# Designing a minibinder against a Rap1a immunity protein domain

The target is a Rap1a immunity protein domain-containing protein from Alphaproteobacteria.

Target sequence: MGRRMATINLALSVFLFGFLKANAAEKSKTVSEMLSLYAAGTEQYRLVNTLIVGATGRALSWANSKLRVEGRNPLYCRPDKLIMNNEQYLLMLKNAVKKNPTLGTYPVNALGMIVLDILIDTFPCSKG

Starting binder: EFFFFGFTEEDLEQLEELAKKTSPEAVVNAIANLYFGVDGPVDLNDIDVTSPEQREVLKDLKALLERLKKK

All structures and outcomes here are computational predictions, and none has been confirmed by experiment.

## Design 1

Problem: Binder Leu34 rests against target Met34, and its backbone hydrogen-bonds to target Ser28 and Lys29. What does L34E do to the starting design, our first incumbent?

Solution: The change is predicted to be strongly deleterious, and the complex can no longer be modelled reliably. Burying a charge beside the greasy methionine is probably costly.

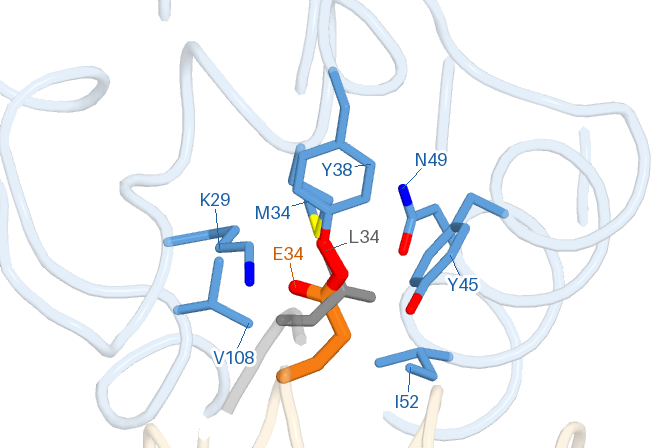
L34E near target Lys29, Met34 and Ile52, with the old side chain gray, the new one orange and target residues blue. In every panel, a dashed line is a polar contact in that particular model; some don't hold up in repeat predictions, and the text doesn't count them.

## Design 2

Problem: Ala26, in the binder's second helix, only grazes target Gln44. How does A26K fare?

Solution: It is predicted to be beneficial and becomes the incumbent. Lysine also just grazes Gln44, so the contacts do not explain the gain.

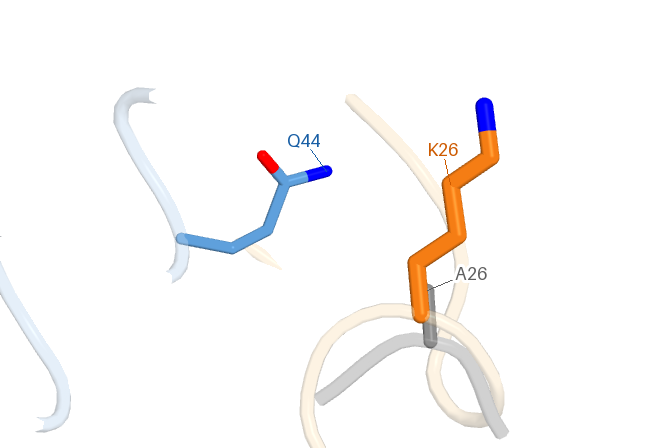
A26K beside target Gln44.

## Design 3

Problem: Binder Ile31 lies against target Val48 and Ile52. What follows from I31W?

Solution: The change is predicted to be deleterious. Tryptophan meets the same residues, but the binder shifts, probably to accommodate its bulk. New contacts form elsewhere, while binder Phe2 leaves target Trp62 and binder Phe7 leaves target Ile52.

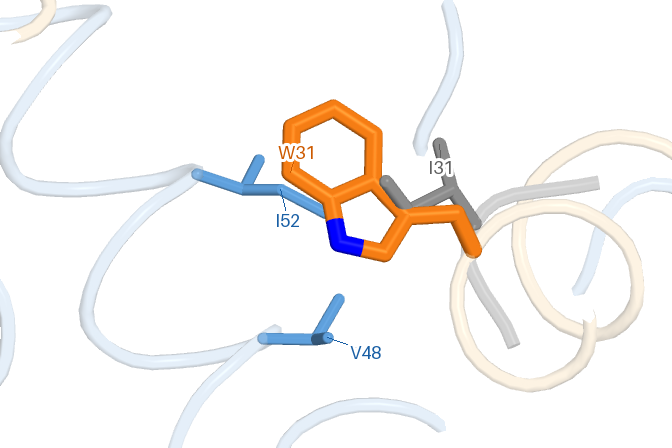
I31W with target Val48 and Ile52.

## Design 4

Problem: Binder Phe36 ends the second helix, where its backbone hydrogen-bonds to that of target Lys27. What is the effect of F36Q?

Solution: A strongly deleterious effect is predicted, with no dependable binding arrangement. Glutamine offers the same backbone, so the ring probably matters, perhaps by holding this segment in shape.

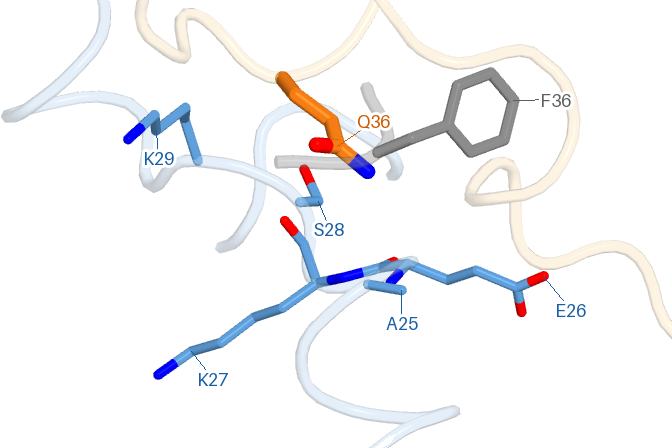
F36Q, overlaid on the incumbent's pose, with target residues Ala25 to Lys29.

## Design 5

Problem: Val49, in a binder loop, has no lasting contact with the target. Does V49A matter?

Solution: It is predicted to be neutral, and the incumbent stays. Alanine makes no lasting contact either.

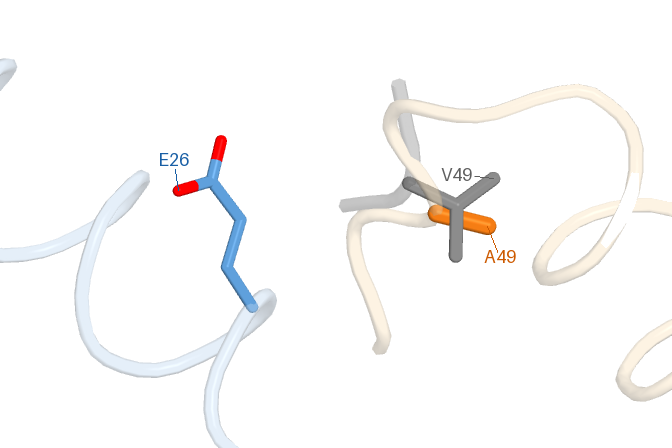
V49A with target Glu26.

## Design 6

Problem: Binder Tyr35 contacts target Ile52, Val108 and Asn109, and its backbone hydrogen-bonds to Asn109. What happens with Y35K?

Solution: This design is predicted to be beneficial and is the new incumbent, keeping A26K. Lysine merely brushes target Ser28 and Asn109, and binder Leu34 loses its bond to target Ser28. However, binder Asp39 gains a salt bridge to target Lys29, and binder Lys21 settles against target Glu43. These gains may outweigh the ring's lost contacts.

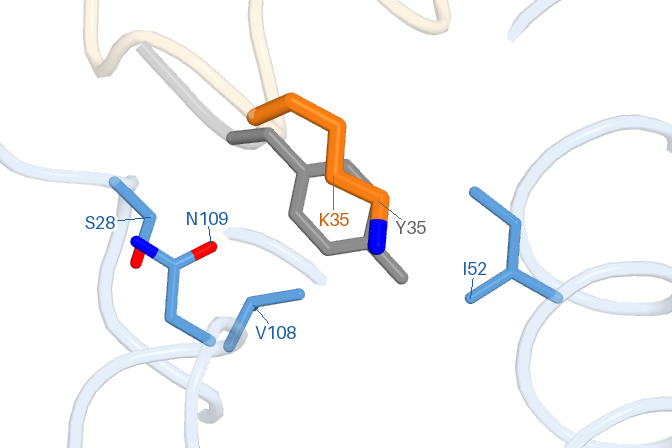
Y35K with target Ser28, Ile52, Val108 and Asn109.

## Design 7

Problem: Asp11, in the binder's first helix, touches target Leu51, forms a salt bridge with Arg58 and hydrogen-bonds to Asn86. What does D11E do?

Solution: The prediction is strongly deleterious. Glutamate keeps all three interactions, yet binder Thr8 leaves target Arg58, binder Lys21 loses packing against target Glu43, and a backbone bond to target Lys29 passes from binder Leu34 to Gly37. The extra methylene may nudge the whole binder out of its best fit.

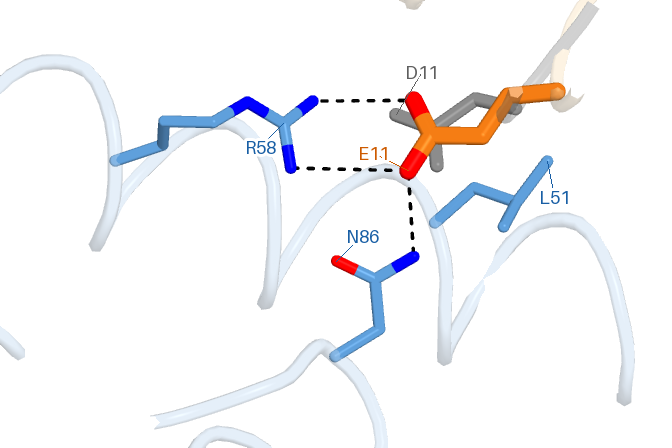
D11E with target Leu51, Arg58 and Asn86.

## Design 8

Problem: Binder Ala30 nestles among target Gln44, Tyr45 and Val48. How does A30N compare?

Solution: It is predicted to be strongly deleterious. Asparagine keeps those neighbors, but binder Leu15, Lys21 and Lys26 lose packing against target Leu47, Glu43 and Gln44, respectively. The larger, polar group likely wedges the helices apart.

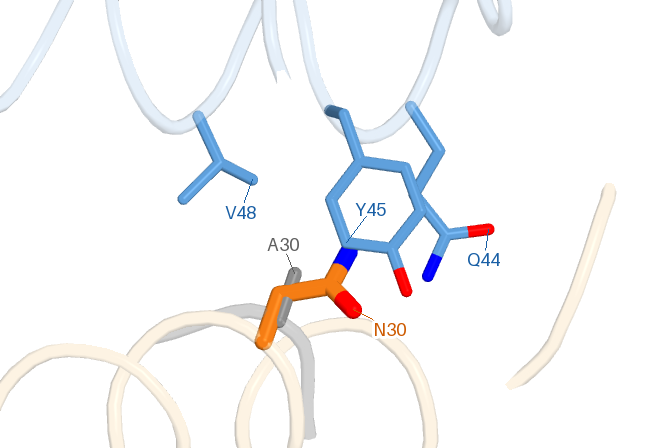
A30N with target Gln44, Tyr45 and Val48.

## Design 9

Problem: Glu53, in the binder's third helix, makes no persistent target contact. What comes of E53F?

Solution: The result is predicted to be neutral, so it is not kept. The ring reaches target Asn109, and binder Thr22 gains a hydrogen bond to target Gln44, but these peripheral contacts seem to add little.

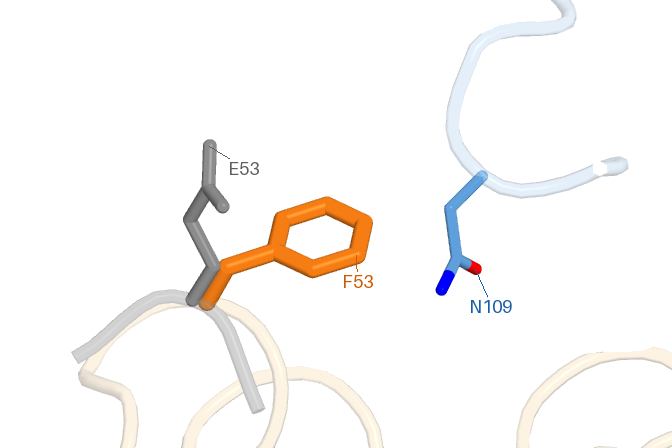
E53F beside target Asn109.

## Design 10

Problem: Asn29, in the binder's second helix, has no regular partner on the target. What about N29S?

Solution: A neutral outcome is predicted, leaving the incumbent in place. Serine likewise stays clear of the target.

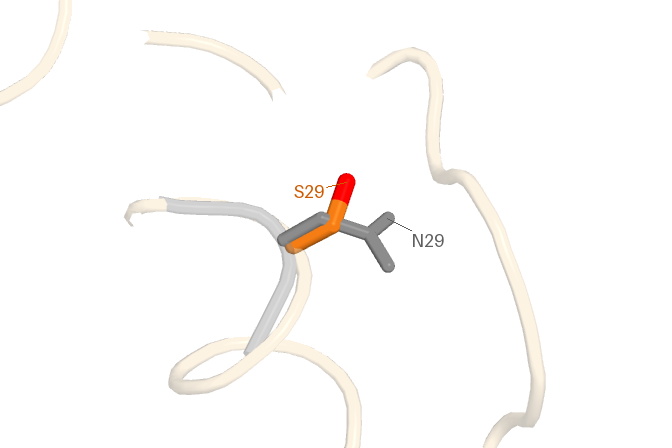
N29S, with no target residue close enough to draw.

## Design 11

Problem: Binder Val57, in the third helix, does not consistently touch the target. What does V57I bring?

Solution: This change is predicted to be neutral and is set aside. Isoleucine skims target Asn109, which also gains a hydrogen bond with the backbone of binder Lys35, apparently to little effect.

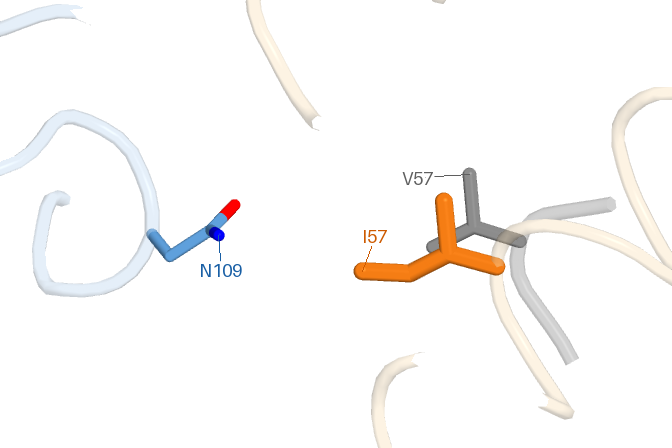
V57I beside target Asn109.

## Design 12

Problem: Binder Val38, in the loop after the second helix, lightly touches target Lys29. How does V38A fare?

Solution: It is predicted to be strongly deleterious, and the binder's placement becomes uncertain. So light a contact does not explain this. Valine may brace the loop in which binder Gly37 and Asp39 engage the target.

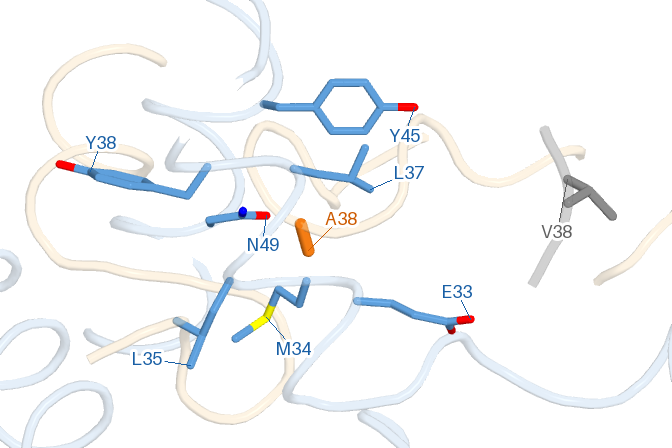
V38A, overlaid on the incumbent's pose, with target Met34, Leu37, Tyr38 and Tyr45.

## Design 13

Problem: Thr50, in a binder loop, hydrogen-bonds to target Glu26. What is the effect of T50S?

Solution: The effect is predicted to be neutral, and threonine stays. Serine preserves the bond, suggesting that the methyl group is dispensable.

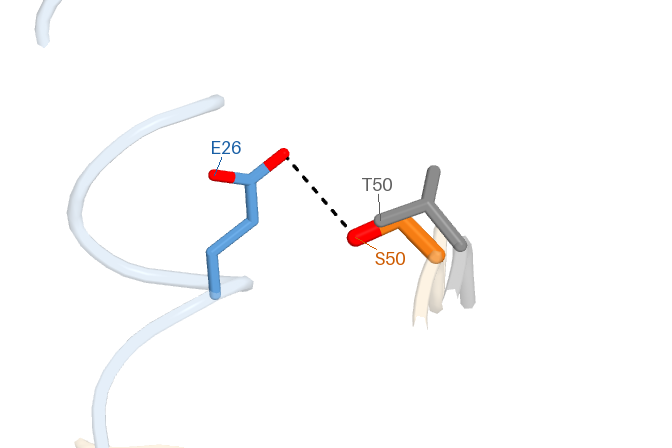
T50S beside target Glu26.

## Design 14

Problem: In the incumbent, binder Phe36 brushes target Ala24, Ala25, Lys27 and Ser28. What happens with F36V?

Solution: Predicted to be strongly deleterious, this design yields no trustworthy complex. Since valine and glutamine both fare badly, hydrophobicity alone seems insufficient, and a large ring may be needed.

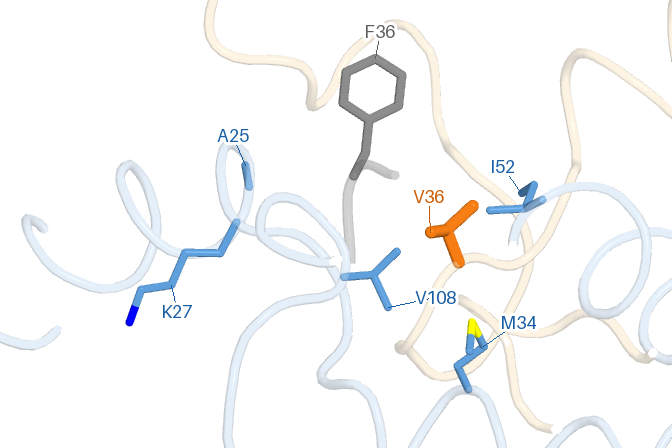
F36V, overlaid on the incumbent's pose, with target Ala25, Lys27 and Met34.

## Design 15

Problem: Binder Phe36 still sits lightly against that target segment. What does F36W do?

Solution: It is predicted to be deleterious, though less so than glutamine or valine. Tryptophan skims target Ala24, Glu26, Lys27 and Ser28. An aromatic ring seems to preserve the arrangement, with phenylalanine the better size.

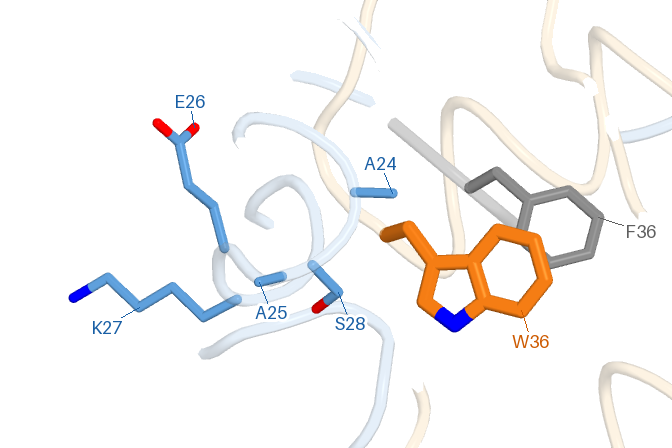
F36W with target residues Ala24 to Ser28.

## Design 16

Problem: Binder Leu34 leans on target Met34 and shares a backbone hydrogen bond with target Lys29. How does L34F compare?

Solution: The change is predicted to be strongly deleterious, with no reliable fit to the target. The rigid ring is probably too bulky for this pocket, although it is nonpolar.

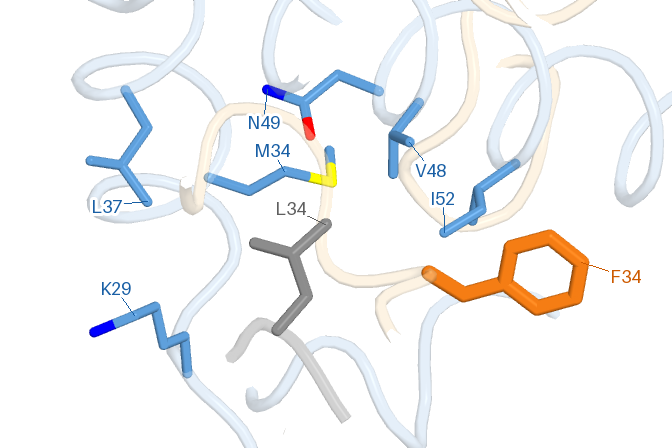
L34F, overlaid on the incumbent's pose, with target Met34, Leu37 and Ile52.

## Design 17

Problem: With binder Leu34 again contacting target Met34 and Lys29, what follows from L34I?

Solution: The change is predicted to be beneficial and joins A26K and Y35K in the incumbent. Isoleucine keeps both interactions and adds target Leu37, Ile52 and Val108. It has leucine's volume but branches nearer the backbone, which likely suits the pocket's shape.

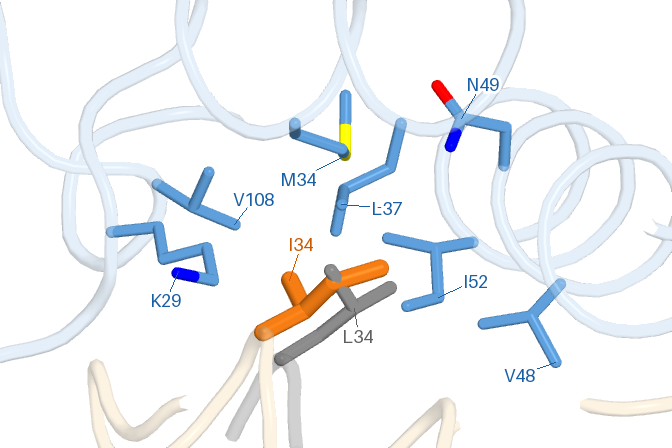
L34I with target Met34, Leu37, Ile52 and Val108.

## Design 18

Problem: Binder Ile34 sits among target Met34, Leu37, Ile52 and Val108, its backbone bonded to Lys29. What does I34Q do?

Solution: It is predicted to be strongly deleterious. Glutamine hydrogen-bonds to target Asn49 and still touches Met34 and Ile52, but gives up Leu37, Val108 and the Lys29 bond. Binder Gly37 also loses its backbone bond to target Lys27. One new polar interaction probably cannot repay these losses.

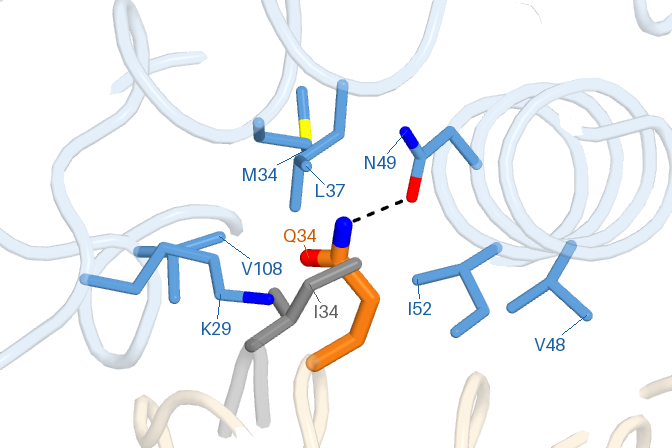
I34Q with target Met34, Asn49 and Ile52.

## What the target wants

The best design is Design 17, carrying A26K, L34I and Y35K. It is predicted to be far better than the start, with a confidently modelled interface.

Final binder: EFFFFGFTEEDLEQLEELAKKTSPEKVVNAIANIKFGVDGPVDLNDIDVTSPEQREVLKDLKALLERLKKK

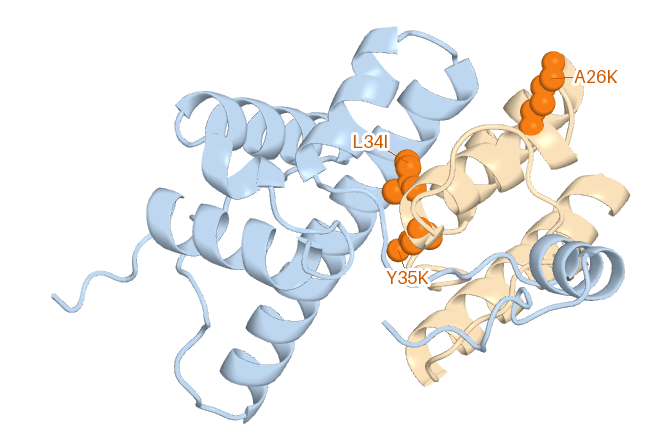
The final complex, with the target pale blue, the binder pale orange and the changed side chains as orange spheres.

The predictions favor nonpolar side chains of closely matched size. Binder Phe7, Leu15, Leu18, Ala30 and Ile31 cover the target helix bearing Leu47, Val48, Leu51 and Ile52, while binder Ile34 fills the pocket at target Met34. Binder position 30 does better small, 31 with isoleucine than tryptophan, and 34 with a branched aliphatic side chain.

Polar contacts frame this core. Binder Asp11, preferred over glutamate, engages target Arg58 and Asn86, and binder Lys21 pairs with target Glu43. Binder Ile34 and Gly37 make backbone bonds to target Lys29 and Lys27, reinforced by the salt bridge from binder Asp39 to Lys29.

On the binder, the predictions also favor lysine at 26 and 35 and keeping Phe36 and Val38, despite their light contacts. The changes tried at 29, 49, 50, 53 and 57 make little difference. Avoid added bulk at 30 or 31, polar or aromatic groups at 34, a longer acid at 11, and smaller side chains at 36 or 38.